The target is a head decoration protein from Zooshikellaceae.

Target sequence: MIADSQHHSIAAQPIIITGNQPITTVTVTIAKGQKLKPYSVLGRDNKGQYRLSDKNANDGSEVPDCVLPYAMDTTSKETTAGVYTSICLNPAILQLGPGHTTDTVFQPLRERGILLQAPSIF

Starting nanobody, numbered sequentially along the chain: EVQLVESGGGLVQTGGSLRLSCTASGSIVRLIEMGWYRQVPGTQYELVAGIFFGGFTAYEDSVKGRFTISRDNAKNTLYLQMNSLKPEDTGMYYCAGISPSRRSESWGQGTQVTVSS

Folding the sequences together gives this model.
């Protein structure tokens, strides 16, 4: 058991990038009706629009495709956004849609160039 | 490595304004995203405002309409204009950015903002 003095420190700055993967981005259309947090994992629907990837969807968006690095609210209308298409991320910062876990998004994202790696043990 | 240095924090009354600056040691245009995080001691860091690739900007709901993020590429500086400040805006404000060429994030040392009643 580590002494309490170490656990009284201020919360650490978030670790975002955890590996040496080229970083690429594109602009996409986010479907109407989304309320997204930073680092939401998105899927592409059958109209070519992006939404929070829901594992139980059946329009194609159930497959994780990219990561949105900022919050968005598209309740009133569809909106364009920049997303990461290649990057190496700490899985702890991701916002996952219904039914998804780190395990379920790992391989689809890796196939697209988004690697998930935990921070190195210090 | 890109070094980031914040300035412009201070003590201000409720309803007042402050402008934070974050100067980068390298070209700020090469950063794929930059933003301001704030931390109230004992809590997690909160992304307050960010400017992202493609010129997209985003704000935490509690600051929308009051804070404006911008950058000046010629001065290698990111700004946060904070208007209509409230006591709950009190915290340490950090500039952070991501370098795609270094595949890493950089953090400044922080600047304190204190909003009195």
């Amino acid at each position: 058991m580590i002494a309490d003095s170490q656990h009284h420190s201020i919360a650490a700055q978030p670790i975002i990038i955890t590996g040496n993967q080229p970083i690429t981005t594109v602009t996409v259309t986010i479907a109407k009706g989304q309320k997204l947090k930073p680092y939401s994992v998105l899927g592409r629907d059958n109209k070519g629009q992006y939404r929070l990837s829901d594992k139980n969807a059946n329009d194609g968006s159930e497959v994780p495709d990219c990561v949105l690095p900022y919050a968005m609210d598209t309740t009133s209308k569809e909106t364009t956004a920049g997303v990461y298409t290649s990057i190496c991320l700490n899985p702890a910062i991701l916002q996952l849609g219904p039914g998804h876990t780190t395990d379920t998004v790992f391989q689809p994202l890796r196939e697209r160039g988004i690697l998930l790696q935990a921070p190195s043990i210090f | 490595e890109v070094q980031l240095v914040e300035s412009g924090g201070g003590l201000v009354q409720t309803g007042g304004s402050l402008r934070l600056s974050c100067t980068a040691s390298g070209s700020i245009v090469r950063l794929i995203e930059m933003g301001w995080y704030r931390q109230v001691p004992g809590t997690q860091y909160e992304l307050v405002a960010g400017i992202f690739f493609g010129g997209f900007t985003a704000y935490e709901d509690s600051v929308k309409g009051r804070f404006t993020i911008s950058r000046d590429n010629a001065k290698n500086t990111l700004y946060l204009q904070m208007n209509s400040l409230k006591p709950e805006d009190t915290g340490m404000y950090y500039c952070a950015g991501i370098s795609p060429s270094r595949r890493s994030e950089s953090w400044g040392q922080g600047t304190q903002v204190t909003v009195s009643s």

All structures and binding outcomes here are computer predictions, not measurements.

## Candidate 1: positions 98 and 100

The nanobody's CDR3 received p.Ile98Val and p.Pro100Phe, and the candidate ranked lower than the starting design. Val98 still met target Ile17, and Phe100 met target Ile23 as proline had, so the larger ring found no new partner. Binder Glu33 gained packing against target Tyr84, while binder Glu105 lost it against target Ile17. Neither swap could be singled out.

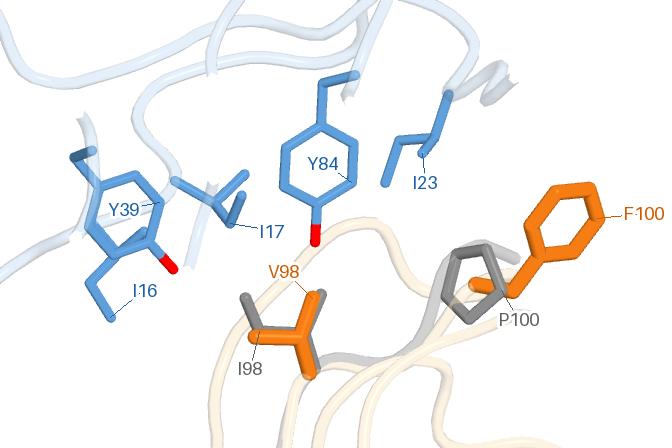
The p.Ile98Val and p.Pro100Phe swaps near target Ile17 and Ile23, with old side chains gray, new ones orange and target residues blue. Only one of the repeated predictions is pictured each time, with dashes for its possible hydrogen bonds; some don't hold up in repeat predictions, and the text doesn't count them.

## Candidate 2: positions 32 and 105

With p.Ile32Asn in CDR1 and p.Glu105Tyr in CDR3, the modelled interface deteriorated sharply, and the nanobody could not be placed reliably. Ile32 had only grazed target Ile23, Thr25 and Tyr84, whereas Glu105 had hydrogen-bonded to the backbone of target Ile16 and Ile17. A bulky ring may suit that backbone poorly, though the polar asparagine could also have been responsible.

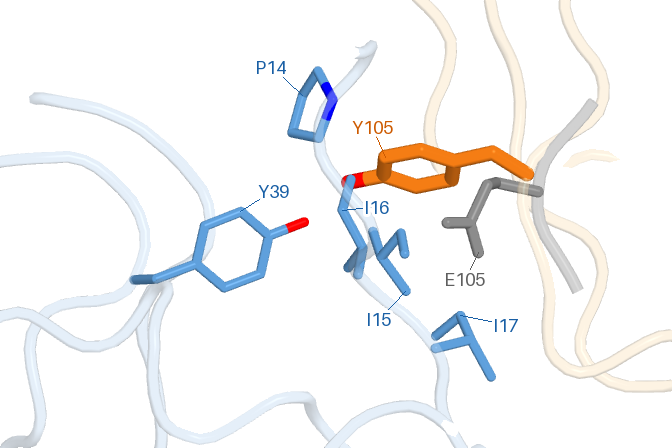
The p.Glu105Tyr swap, overlaid on the earlier pose, beside target Pro14 to Ile17.

## Candidate 3: positions 53 and 98

Pairing p.Phe53Ile in CDR2 with p.Ile98Leu in CDR3 had a strongly negative predicted effect. No dependable binding arrangement emerged. Phe53 had rested against target Thr25, Pro69, Gly82, Val83 and Tyr84, a surface that a branched chain probably covers less well than a flat ring. The reshaped side chain at 98, previously against target Ile17, may have contributed.

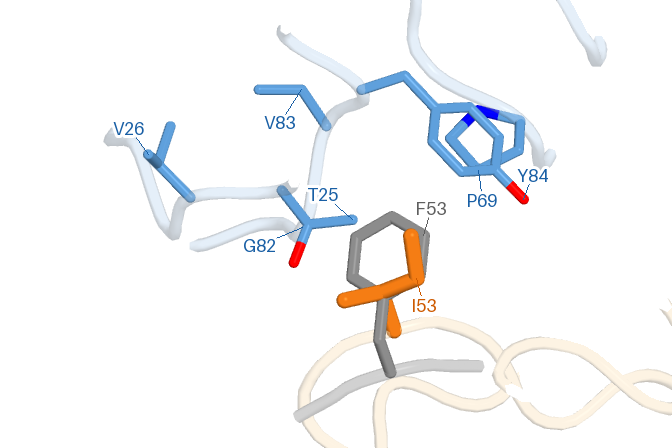
The p.Phe53Ile swap, overlaid on the earlier pose, near target Thr25, Pro69 and Tyr84.

## Candidate 4: position 56

On its own, p.Phe56Leu in CDR2 ranked lower. Phenylalanine had reached both target Tyr70 and the strand formed by Thr80, Ala81 and Gly82; leucine kept only Tyr70. Binder Arg103 also lost touch with target Ile23. These losses accompanied the decline but did not establish its cause.

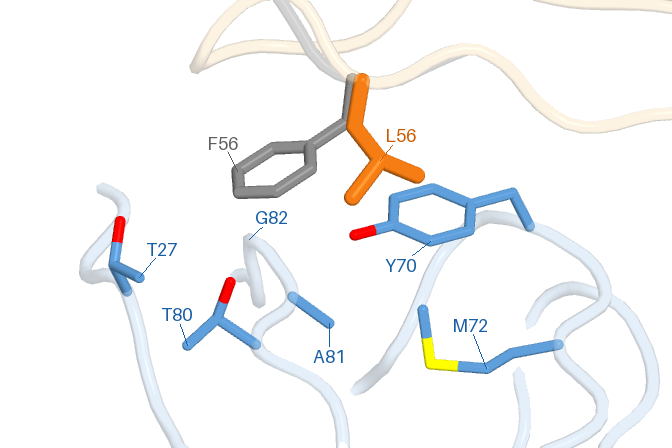
The p.Phe56Leu swap beside target Tyr70, Thr80, Ala81 and Gly82.

## Candidate 5: positions 52 and 103

The swaps p.Phe52Tyr in CDR2 and p.Arg103Pro in CDR3 improved the modelled interface, and both entered the working design. Tyr52 kept the ring's contacts with target Pro69 and Tyr70. Pro103 stayed against target Asn20 and Ile23, giving up arginine's hydrogen bond to Asn20 and its reach to Gln21 and Pro22. Binder Glu105 traded packing against target Ile17 for Ile15. Proline may have steadied the loop, but the contacts offered no clear explanation, and the credit belonged to the pair.

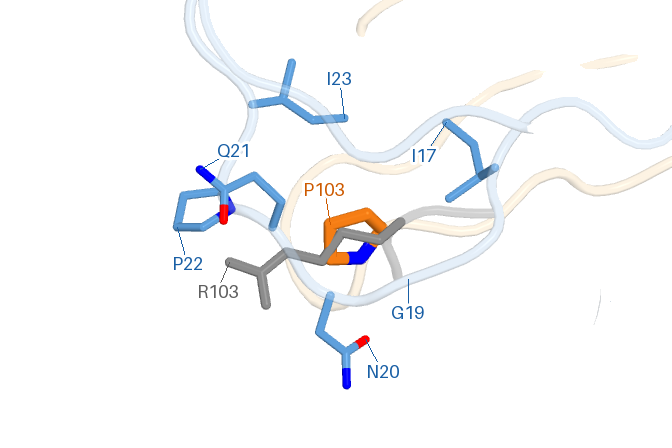
The p.Arg103Pro swap beside target Asn20, Gln21, Pro22 and Ile23.

## Candidate 6: positions 53 and 58

A candidate carrying p.Phe53Trp and p.Ala58Asp, both in CDR2, ranked below the working design. Tryptophan retained all of phenylalanine's partners. Asp58 kept alanine's contact with target Tyr70 and added a hydrogen bond to the backbone of target Ala71, while binder Phe56 lost target Gly82. The cost of partly burying a charge, or of fitting a larger ring, may have outweighed the new bond.

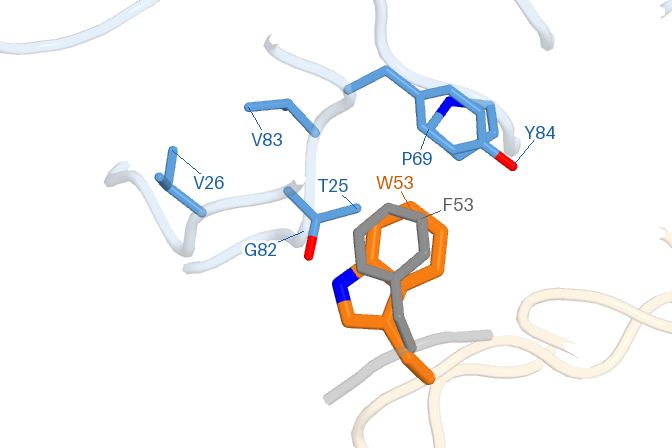
The p.Phe53Trp swap among target Thr25, Pro69, Gly82, Val83 and Tyr84.

## Candidate 7: position 105

The predicted effect of p.Glu105Gln in CDR3 was positive, and it was carried forward. Like glutamate, glutamine lay against target Ile15 and Ile16 and hydrogen-bonded to the backbone of Ile16 and Ile17, but it also bonded to the backbone of Pro14. An amide can donate a hydrogen bond to a carbonyl, which a charged carboxylate cannot. That ability, with the removal of charge beside a hydrophobic stretch, plausibly explained the gain.

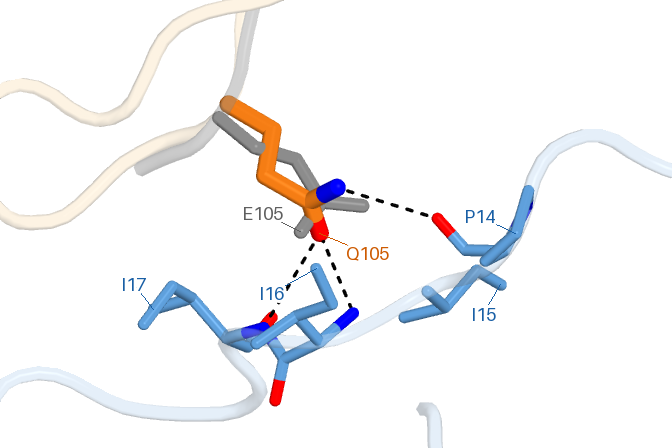
The p.Glu105Gln swap alongside target Pro14, Ile15, Ile16 and Ile17.

## Candidate 8: positions 58 and 98

Combining p.Ala58Phe in CDR2 with p.Ile98Met in CDR3 ranked far lower. The nanobody adopted a different pose, in which Phe58 had no consistent partner, whereas alanine had touched target Tyr70. Met98 met only target Ile17, where isoleucine had by then reached Ile16 too. Added bulk at either position may have disfavored the earlier arrangement.

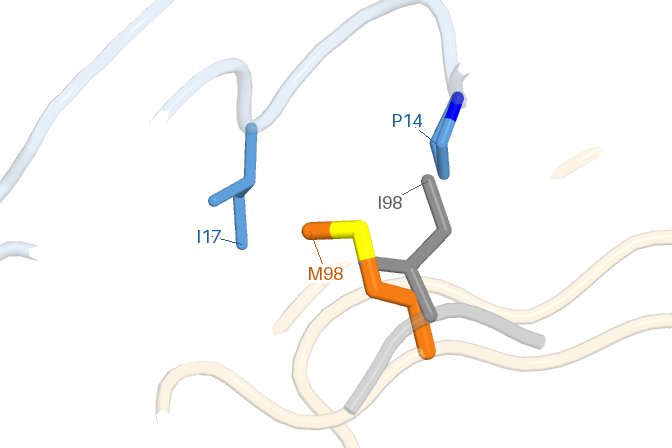
The p.Ile98Met swap near target Pro14 and Ile17, with the old binder overlaid on the new pose.

## Candidate 9: position 53

The modelled interface deteriorated with p.Phe53Tyr alone. This CDR2 ring kept target Thr25 and picked up Val26, but left Pro69, Gly82, Val83 and Tyr84. Since the only chemical difference was a hydroxyl, the site probably lacked room or a suitable partner for a polar group at the ring's tip.

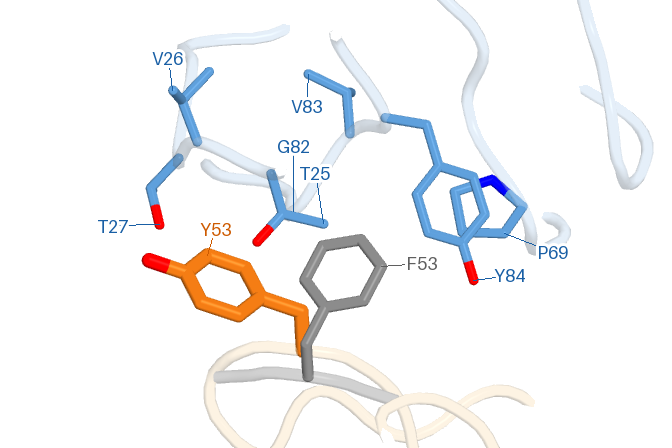
The p.Phe53Tyr swap near target Thr25, Val26, Pro69 and Tyr84.

## Candidate 10: positions 53 and 58

Together, the CDR2 swaps p.Phe53Leu and p.Ala58Trp had a large negative predicted effect. Of phenylalanine's partners, leucine held only target Thr25, and Trp58 touched target Ala71 instead of Tyr70. An underfilled site at 53 and crowding at 58 were both plausible, and this pair could not separate them.

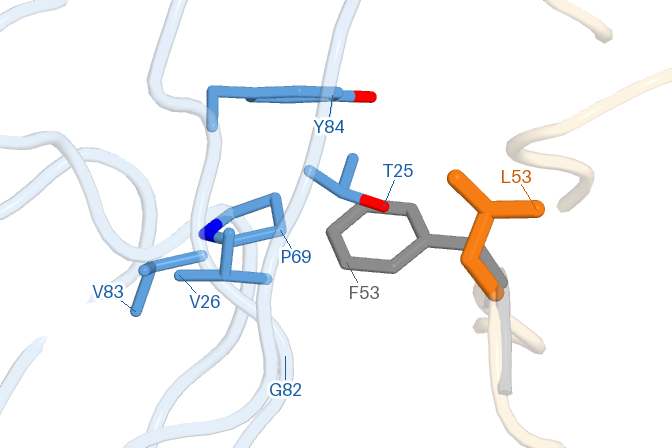
The p.Phe53Leu swap near target Thr25, Pro69, Gly82 and Tyr84.

## Candidate 11: positions 32 and 34

With p.Ile32Val and p.Met34Val in CDR1, the candidate ranked higher and became the working design. Where isoleucine had merely brushed target Ile23, Thr25 and Tyr84, Val32 settled against Ile23 and Tyr84. Neither methionine nor valine at 34 touched the target consistently, so any contribution there was presumably indirect. The shorter side chains may have let CDR1 sit more snugly, though neither swap was tested alone.

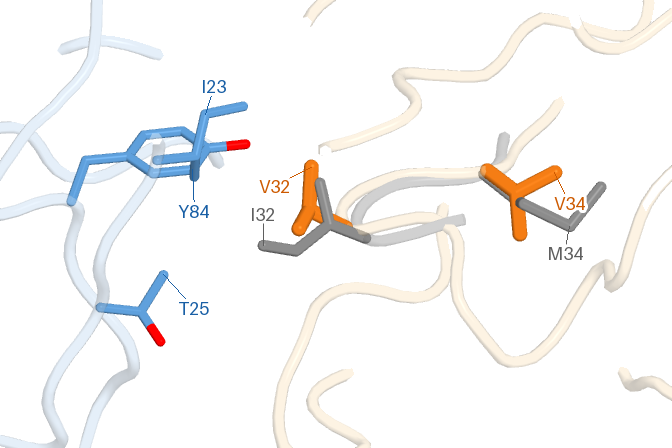
The p.Ile32Val and p.Met34Val swaps, shown with target Ile23, Thr25 and Tyr84.

## Candidate 12: positions 33 and 103

Introducing p.Glu33Ile in CDR1 and p.Pro103Val in CDR3 made the modelled interface deteriorate severely. The nanobody's placement became uncertain. Glu33 had hydrogen-bonded to target Tyr39 and Tyr84, which isoleucine's side chain cannot do, so a polar anchor had probably been lost. Replacing Pro103, which had leaned on target Asn20 and Ile23, could also have loosened CDR3.

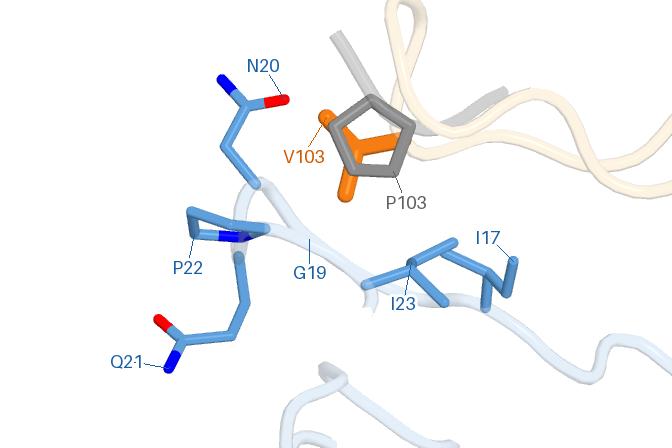
The p.Pro103Val swap near target Asn20 and Ile23.

## Candidate 13: position 56

The single CDR2 swap p.Phe56Ala left the ranking essentially unchanged, and the working design kept phenylalanine. Alanine touched target Tyr70 but not Thr80, Ala81 or Gly82, suggesting that those strand contacts were dispensable. Leucine had lost the same contacts and ranked lower, albeit in the starting design; the contacts did not explain the difference.

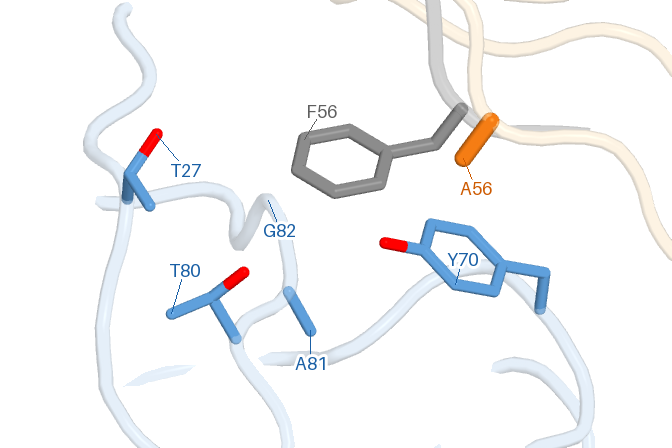
The p.Phe56Ala swap beside target Tyr70, Thr80, Ala81 and Gly82.

## Candidate 14: positions 32 and 56

The predicted effect of p.Val32Met in CDR1 with p.Phe56Tyr in CDR2 was about neutral, and neither was retained. Met32 kept target Ile23 but lost Tyr84. Tyr56 stayed with target Tyr70 and exchanged the Thr80 to Gly82 strand for Met72, while binder Ala58 lost Tyr70. Both positions appeared to have some latitude, although opposing effects could have cancelled.

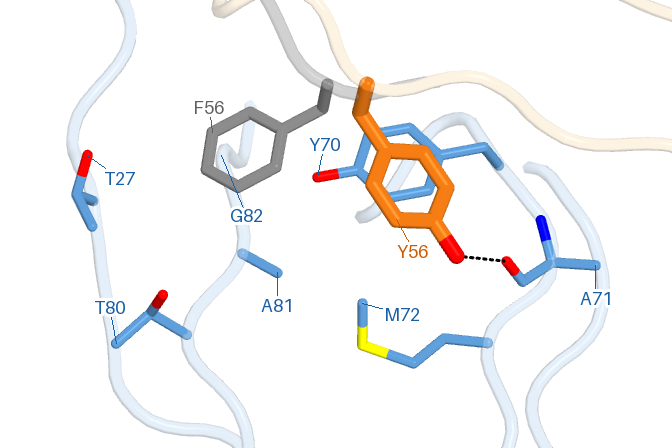
The p.Phe56Tyr swap near target Tyr70, Met72 and Thr80 to Gly82.

## Candidate 15: positions 53 and 56

Bringing p.Phe53Trp and p.Phe56Leu together in CDR2 gave a lower-ranking candidate. Tryptophan again preserved phenylalanine's contacts, leucine again kept only target Tyr70, and the binder's framework Leu47 gained target Pro38. Because p.Phe56Leu had already ranked lower alone, the decline could not be pinned on tryptophan.

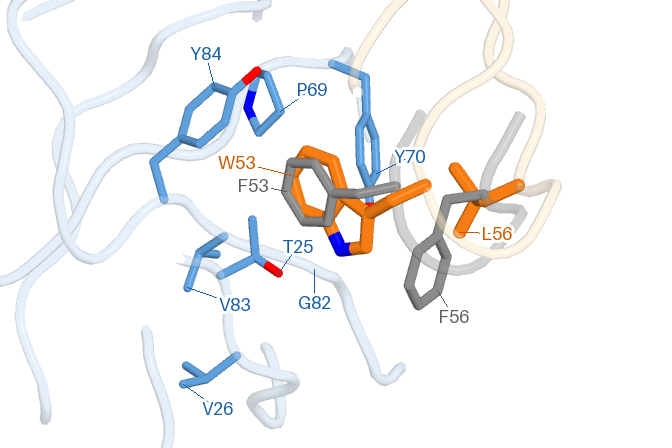
The p.Phe53Trp and p.Phe56Leu swaps near target Pro69, Tyr70, Gly82 and Tyr84.

## Candidate 16: positions 53 and 58

The CDR2 pair p.Phe53Val and p.Ala58Phe ranked far below the working design. Valine reached only target Thr25, leaving Pro69 and Gly82 to Tyr84. Phe58 met target Ala71 as well as Tyr70, and binder Phe56 gained target Thr27, but these additions evidently did not compensate. Both a small aliphatic residue at 53 and a ring at 58 had accompanied large declines before, so either could have been responsible.

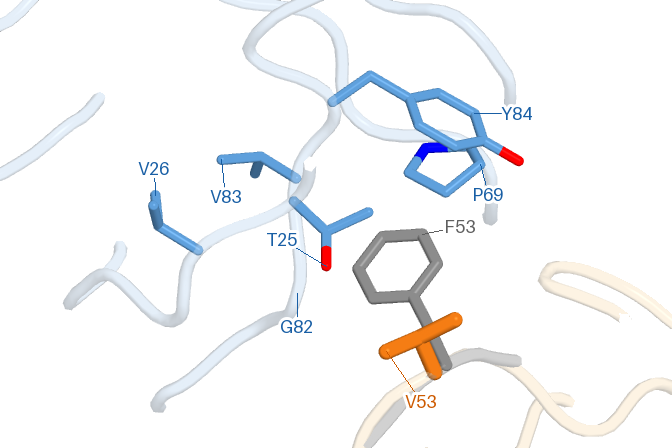
The p.Phe53Val swap near target Thr25, Pro69, Gly82, Val83 and Tyr84.

## The final design and what the predictions favor

The best design was candidate 11, carrying p.Ile32Val, p.Met34Val, p.Phe52Tyr, p.Arg103Pro and p.Glu105Gln. It ranked far higher than the start, with a confidently modelled interface.

Final sequence: EVQLVESGGGLVQTGGSLRLSCTASGSIVRLVEVGWYRQVPGTQYELVAGIYFGGFTAYEDSVKGRFTISRDNAKNTLYLQMNSLKPEDTGMYYCAGISPSRPSQSWGQGTQVTVSS

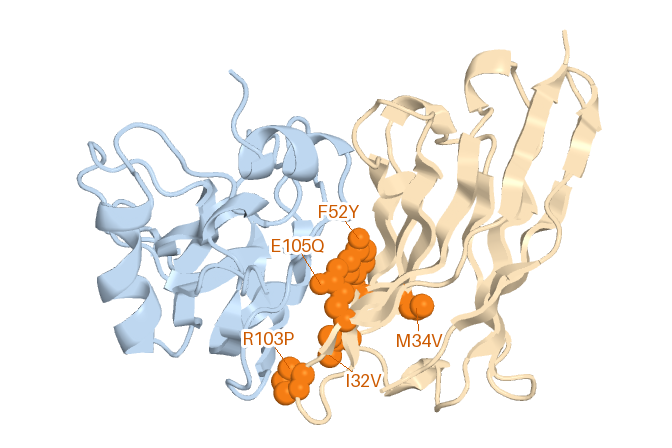
The whole final complex, with the target pale blue, the binder pale orange and side chains that differ from the start as orange spheres.

The predictions favored phenylalanine at binder position 53, against target Thr25, Pro69 and Gly82 to Tyr84. Tyrosine ranked lower by itself, and no candidate with tryptophan or an aliphatic residue there matched the working design. Binder Tyr52 and a small Ala58 flanked target Tyr70, while position 56 tolerated alanine but fared worse with leucine.

Polar groups were favored where they had specific partners: binder Glu33 with target Tyr39 and Tyr84, and a neutral Gln105 with the target backbone, at Pro14 and Ile16 in the final model. Compact hydrophobic binder residues suited the target's isoleucines, with Val32 and Pro103 against Ile23, and Ile98 against Ile16 and Ile17. The framework also took part, though it was never varied: Gln39 bonded to the backbone of target Ala11, and Tyr45 and Trp107 lay against target Gln13 and Pro14.

The predictions argued against aliphatic residues at binder position 53, large rings at 58 or 105, losing the hydrogen bonds at 33, and replacing Ile98, although each of these warnings came from paired swaps.